# Mutating a minibinder against an archaeal reverse transcriptase-like protein

The target was a reverse transcriptase-like protein from Archaea.

Target sequence: MLTIYTDGASLGNPGPMGVGVVIYRGRMRIEELSEFIGEGTNNIAEYTAIMRALETARQLGENEVHVKSDSELVVRQMNGEYKVKDPKLRPLKRKIDSLCAGLEVHFEHIPREKNGEADRLSKEAAKRGRTHQTVL

Starting binder sequence: MSILEAYKKYKGIKDLEDLDDFMLKQSPNYLTDDPEKNAKYYIKKIAEYEEFYEELKKEGASEEILKVVEEQIKNYKKAFKEALKELKSQ

A model of the two together, with the target as the first chain:
């Protein structure tokens, strides 16, 4: 079983986006991601963080994955409780559903104060992306 | 708390890294799938950031800091227009 913390950041919202992902197997942190992913909203960044987390989980070969996010809207959308109306999010939702196929995936909303490491990683990635684009 | 109110209380923007950290600390509300609520959010952000720009300019902020804030105002204006188009198509 993997426990995965995800966060998406968008500098200004919309703006430069960063993804933060921290993966645990038991109590052991086994992977982390801090990735600049272009321009967009914080909802796009959060969906992309989940997508990257599931891609990495598949590479690690675990069948049961527990994804934790501090976005209540996104978690409810993943669980089918809220519709995904945004045309920019629907293709990402379809990709996430595809990545969940053949896995046991659980989505949980957690308080922001419990998501600090993923939050740090996403914000650092967004800052790297802004500096790269603005200077050029 | 608006970005201008936060800036006046916690001044410390000397370079782009400070600006980025400051803008990220202004934790944005997560957007909704409701284009009317999103449009209201963007129009509010335009007003807040225009005031923030003028305060930074008055205090002698560097041209590169002012340019980043100006570009963010443009981003909010584009996002506002997009939200209005979604409202009209509902």
């Amino acid at each position: 079983m993997l426990t995965i913390y995800t966060d998406g950041a968008s500098l200004g919202n919309p703006g430069p986006m960063g993804v933060g992902v921290v993966i645990y197997r038991g109590r052991m942190r086994i992977e982390e991601l801090s990735e600049f992913i272009g321009e967009g909203t914080n909802n796009i960044a959060e969906y992309t963080a989940i997508m990257r987390a599931l891609e990495t989980a598949r590479q690690l070969g675990e069948n049961e994955v527990h994804v934790k996010s501090d976005s209540e809207l996104v978690v409810r959308q993943m669980n089918g409780e809220y519709k995904v109306k945004d045309p920019k999010l629907r293709p990402l939702k379809r990709k996430i559903d595809s990545l969940c196929a053949g896995l046991e995936v659980h989505f949980e909303h957690i308080p922001r104060e419990k998501n600090g490491e993923a939050d740090r990683l996403s914000k650092e990635a967004a800052k790297r992306g802004r500096t790269h684009q603005t200077v050029l | 708390m608006s970005i201008l109110e936060a800036y006046k209380k916690y001044k410390g923007i000397k370079d782009l890294e400070d600006l980025d950290d400051f803008m990220l600390k202004q934790s944005p509300n997560y957007l909704t799938d409701d284009p009317e609520k999103n449009a209201k959010y963007y129009i509010k952000k335009i007003a807040e950031y225009e005031e923030f720009y003028e305060e930074l300019k008055k205090e002698g902020a560097s041209e590169e800091i002012l340019k980043v804030v100006e570009e963010q105002i443009k981003n909010y204006k584009k996002a506002f227009k997009e939200a209005l188009k979604e409202l009209k198509s509902q």

All structures and outcomes described here were computed, and none was measured in an experiment.

## Round 1

The binder was evaluated with E to D at position 17, N to Y at position 29 and N to K at position 75. It was predicted to bind far more strongly than the starting design and became the parent, the basis for further mutations.

In helix 2, D17 kept the salt bridge to target K127. Loop residue 29, formerly just brushing target N13 and N42, now hydrogen-bonded to both through its backbone. In helix 4, position 75 traded a faint contact with target P14 for a salt bridge to target E39, while binder A79 lost contact with P14. The new polar bonds plausibly helped, but no mutation could be credited alone.

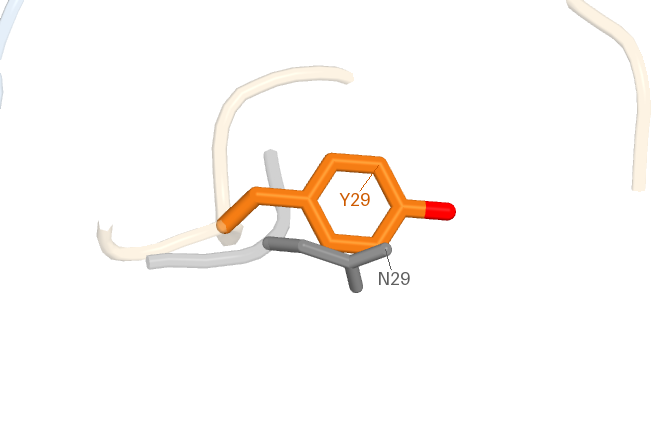
N to Y at position 29, with the old side chain gray and the new one orange; target residues, blue in other close-ups, were too distant to draw. In every panel, a dashed line is a polar contact in that particular model; the text counts only contacts that most of the models share.

## Round 2

The variant with D to P at position 17 was predicted to lose much of the parent's affinity. D17 had paired with target K127, and the variant could not be placed reliably. Proline removed the charge and may also have distorted helix 2.

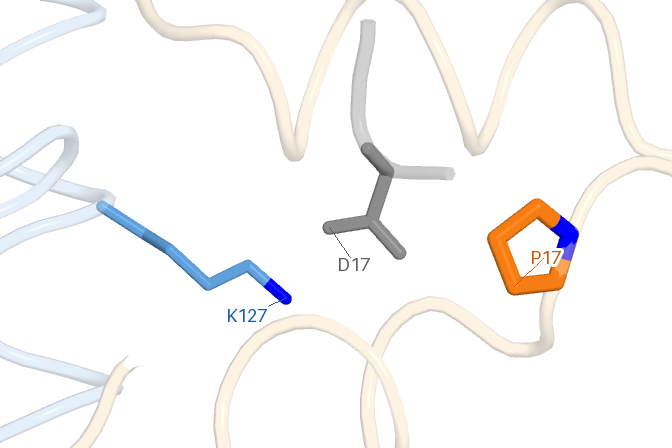
D to P at position 17, overlaid on the parent's pose beside target K127.

## Round 3

Mutating L to V at position 24, Y to R at position 30 and Y to F at position 41 greatly decreased predicted affinity.

In the parent, L24 lay against target L11, K123 and K127. Binder Y30 rested on target N42, E46 and S71, hydrogen-bonding to E46, while binder Y41 grazed target G12 and N13. No dependable complex emerged, and the mutations' effects could not be separated.

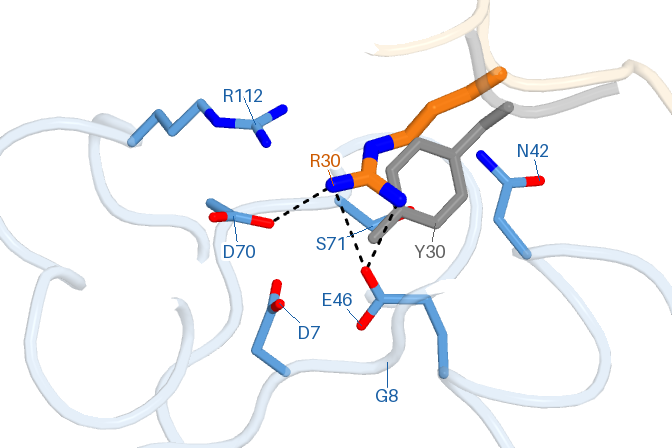
Y to R at position 30, with target residues including N42, E46, D70 and S71.

## Round 4

After S to K at position 27, predicted binding was better than the parent's, and this variant became the parent.

The loop serine had hydrogen-bonded to the backbone of target G12, whereas lysine only skimmed target R112. Binder L16 also lost contact with target R130. These contacts did not explain the gain.

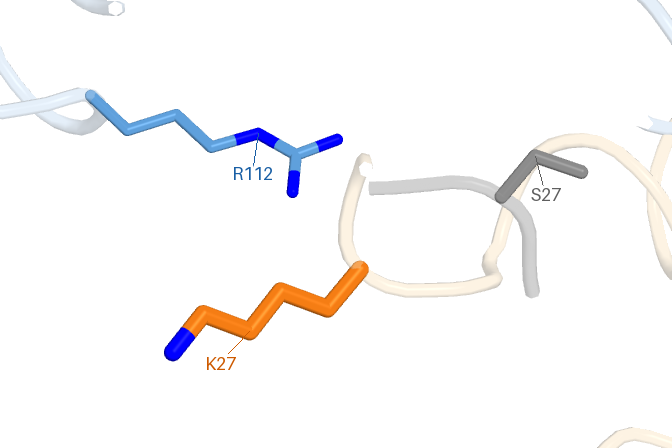
S to K at position 27 near target R112, with the old binder overlaid on the new pose.

## Round 5

With D to N at position 17, the binder was predicted to bind about as strongly as the parent, which was retained. A hydrogen bond to target K127 replaced the salt bridge, suggesting that a neutral polar partner was sufficient here.

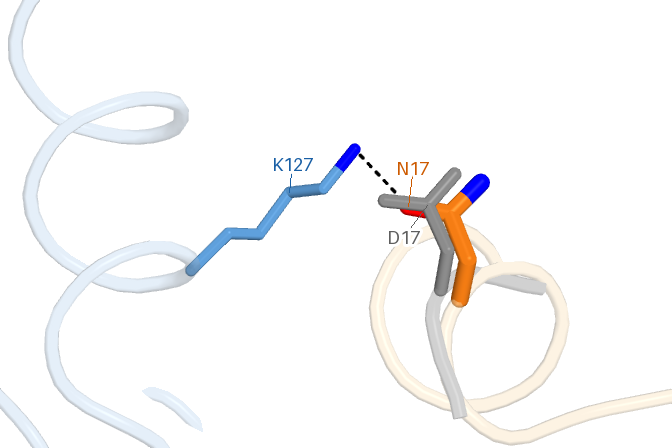
D to N at position 17 beside target K127.

## Round 6

The variant with M to V at position 23 and Y to N at position 41 was expected to lose affinity.

M23 had rested against target L11, whereas the shorter valine only grazed target G12. Position 41 gave up a hydrogen bond to target N13. Either loss may have outweighed the new hydrogen bonds from binder Y29 to target N13 and from binder Y30 to target E46.

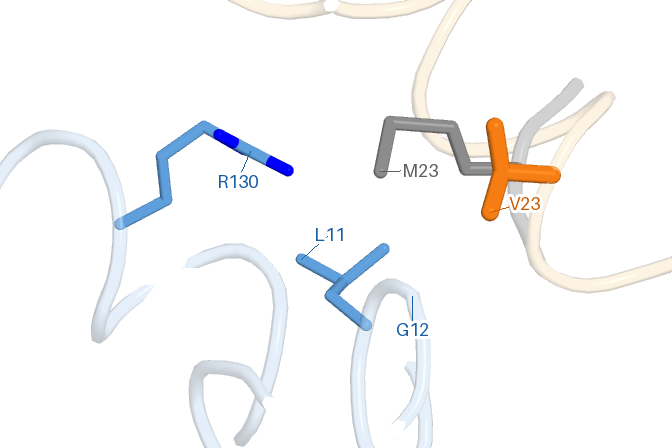
M to V at position 23, with target L11, G12 and R130.

## Round 7

Changing D to V at position 20 and M to Q at position 23 sharply decreased modelled affinity.

D20 had lain against target L11, K127 and R130, forming a salt bridge with R130, and binder M23 had also covered L11. The variant's placement was uncertain. Removing a charge partner and setting a polar amide beside leucine were both plausible causes.

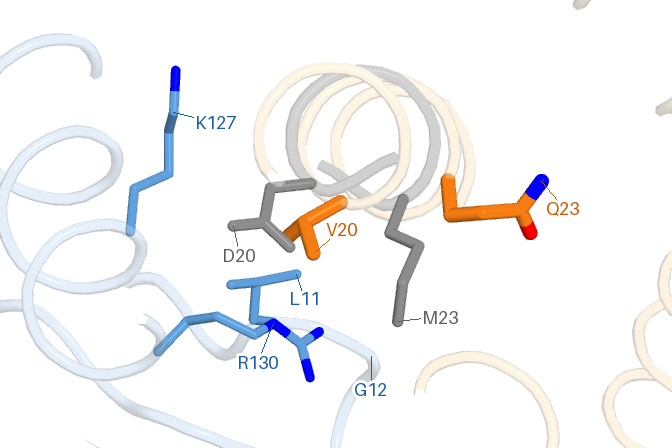
D to V at position 20 and M to Q at position 23, overlaid on the parent's pose with target L11, G12, K127 and R130.

## Round 8

After D to L at position 17 and D to P at position 21, computed binding was far worse than the parent's.

Both aspartates had formed salt bridges with target K127, which neither replacement could do. No trustworthy pose was found. The loss could have reflected the missing charges, a helix disrupted by proline, or both.

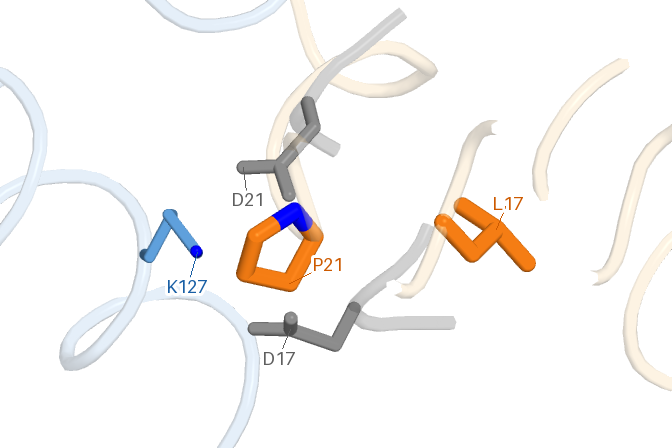
D to L at position 17 and D to P at position 21, overlaid on the parent's pose beside target K127.

## Round 9

This round evaluated M to D at position 23, L to D at position 31 and V to E at position 68. The variant was predicted to bind far more weakly than the parent.

M23 had contacted target L11, and V68 had brushed target R130. Binder L31 had leaned on target T41, its backbone hydrogen-bonded to target N43. The variant had no well-defined pose, perhaps because carboxylates are costly to bury where nonpolar side chains fit.

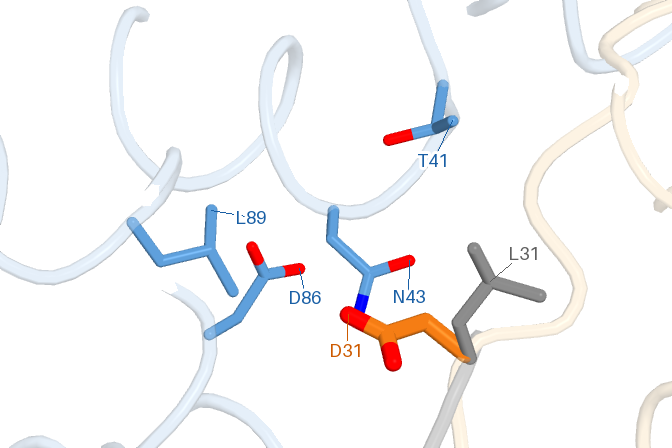
L to D at position 31, overlaid on the parent's pose with target T41, N43, D86 and L89.

## Round 10

The variant with Q to M at position 72 was predicted to suffer a large loss of affinity.

From helix 4, Q72 had sat against target G12 and hydrogen-bonded to the backbone of target P14. The variant could not be positioned with confidence. Methionine offered similar length without the amide, which suggested that the hydrogen bond mattered.

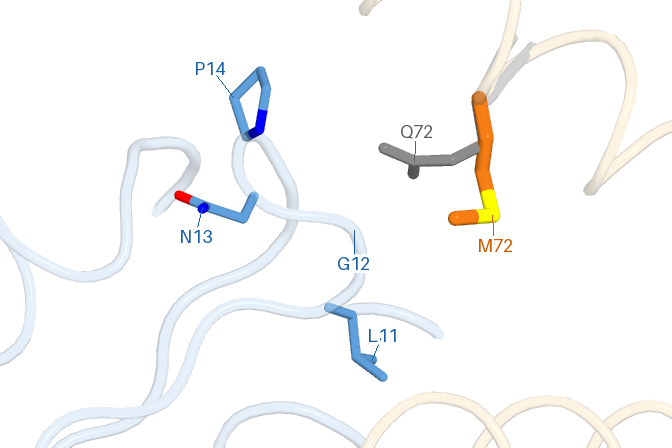
Q to M at position 72, with target L11, G12, N13 and P14.

## Round 11

Together, P to D at position 28, Y to S at position 30 and Q to S at position 72 greatly decreased predicted affinity.

The pose shifted. Position 28 left target R112 and took over binder Y29's backbone bonds to target N13 and N42. Neither serine held a lasting contact, so position 30 lost target N42, N43 and S71, and position 72 lost target G12 and P14. New interactions, including a salt bridge from binder K27 to target D7, apparently did not compensate.

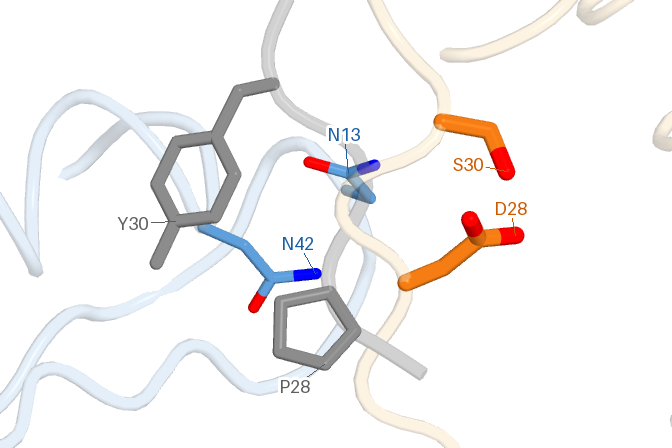
Y to S at position 30 and P to D at position 28 near target N13 and N42, with the old binder overlaid on the new pose.

## Round 12

After D to E at position 33, Y to F at position 42 and E to Q at position 71, predicted binding was on par with that of the parent, which was kept.

Loop residue D33 had touched target K85; the longer E33 contacted target K85 and D86 and hydrogen-bonded to their backbones. Binder position 42 stayed marginal, and position 71 made no persistent contact. The added bonds brought no evident net benefit.

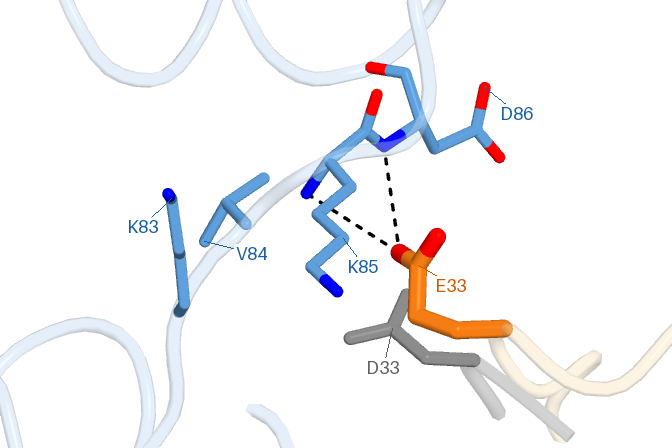
D to E at position 33, with target K83, V84, K85 and D86.

## Round 13

With Y to L at position 30, the binder was expected to bind far more weakly than the parent.

Leucine still met target N42 and N43 but no longer reached target S71, and binder K27 came near the like-charged target R112. This polar patch seemed to favor tyrosine's long ring and hydroxyl over an aliphatic group.

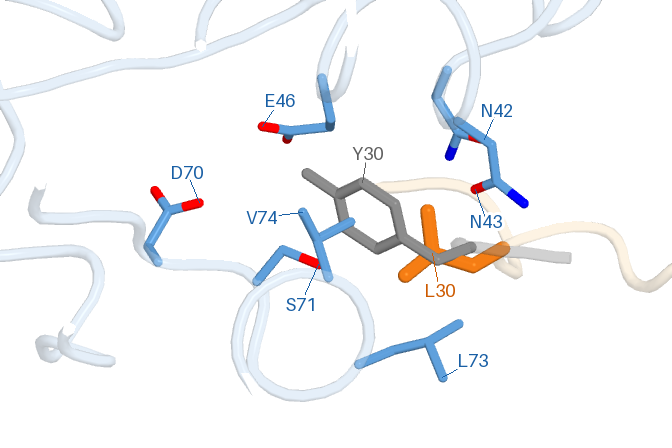
Y to L at position 30, with target residues including N42, N43, E46 and S71.

## Round 14

The variant with only L to V at position 24 was predicted to lose much of its affinity.

Valine preserved the contacts with target L11, K123 and K127. However, binder D17 lost its salt bridge to K127, and binder D20 and M23 came away from L11. The shorter, branched side chain may have reseated helix 2. This mutation might have sufficed for the loss in round 3.

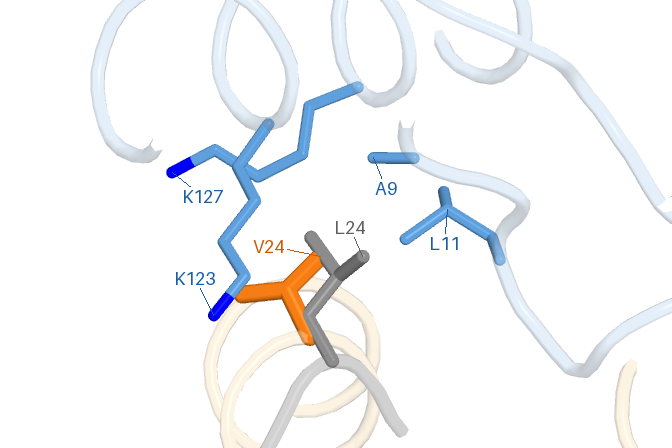
L to V at position 24, with target A9, L11, K123 and K127.

## Round 15

Changing Q to F at position 72 strongly decreased computed affinity.

The ring lay against target L11 and G12, but the hydrogen bond to target P14 was gone. Gains elsewhere, such as a bond from binder Y30 to target E46, were not enough. As with methionine, nonpolar bulk appeared to be a poor substitute for the amide.

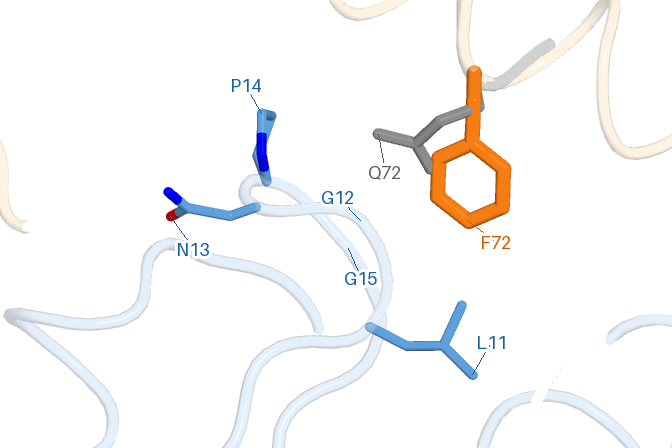
Q to F at position 72, with target L11 through G15.

## Round 16

After K to S at position 25 and V to A at position 68, predicted binding was better than the parent's, and both mutations were carried forward.

Position 25 had no sustained target contact before or after, and position 68 still only brushed target R130. Elsewhere, binder Y30 gained packing and a hydrogen bond with target E46, and binder D33 bonded to the backbone of target D86. The benefit was probably indirect and could not be assigned to either mutation.

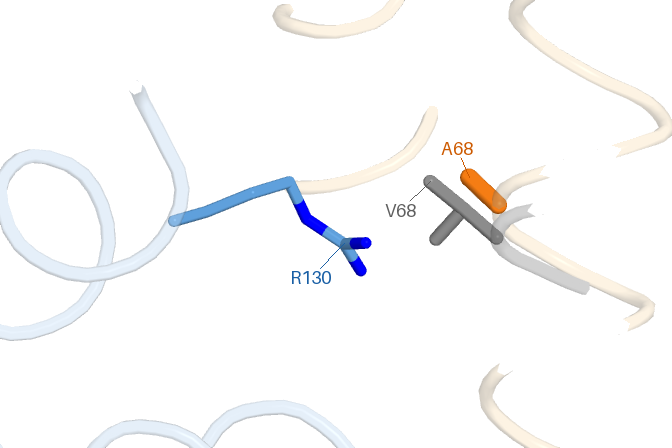
V to A at position 68 beside target R130.

## Round 17

With D to Y at position 21, the binder was predicted to bind far more weakly than the parent. D21 had formed a salt bridge with target K127, and the variant gave no reliable complex. Lost charge, added bulk or both could have been responsible.

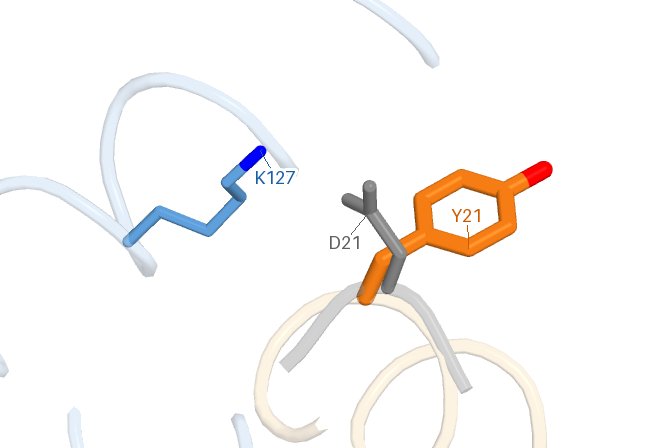
D to Y at position 21, overlaid on the parent's pose beside target K127.

## What the predictions favored

The best design carried the mutations of rounds 1, 4 and 16. Its interface was modelled with confidence, and its predicted binding was far better than that of the starting design.

Final binder sequence: MSILEAYKKYKGIKDLDDLDDFMLSQKPYYLTDDPEKNAKYYIKKIAEYEEFYEELKKEGASEEILKAVEEQIKKYKKAFKEALKELKSQ

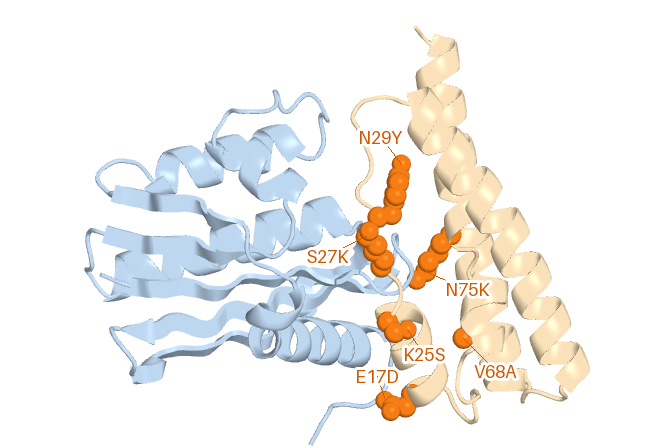
The final complex, with the target pale blue, the binder pale orange and side chains that differed from the start as orange spheres.

Along binder helix 2, the predictions favored aspartates at positions 20 and 21, facing target R130 and K127, and aspartate or asparagine at 17. Long nonpolar side chains covered target L11, with clearer evidence for binder L24 than for M23, which was never mutated alone.

In the binder's loop, they favored tyrosine at position 30, against target N42, N43, E46 and S71, flanked by backbone hydrogen bonds from positions 29 and 31. In helix 4, they favored glutamine at 72, bonded to the backbone of target P14. The best design also paired binder K75 with target E39 and binder Y76 with the backbone of target G12, though neither was tested separately.

The predictions argued against proline in helix 2, removing the acids at 20 and 21, shortening L24 or Y30, and making position 72 nonpolar. Acids introduced together at 23, 31 and 68 were also disfavored.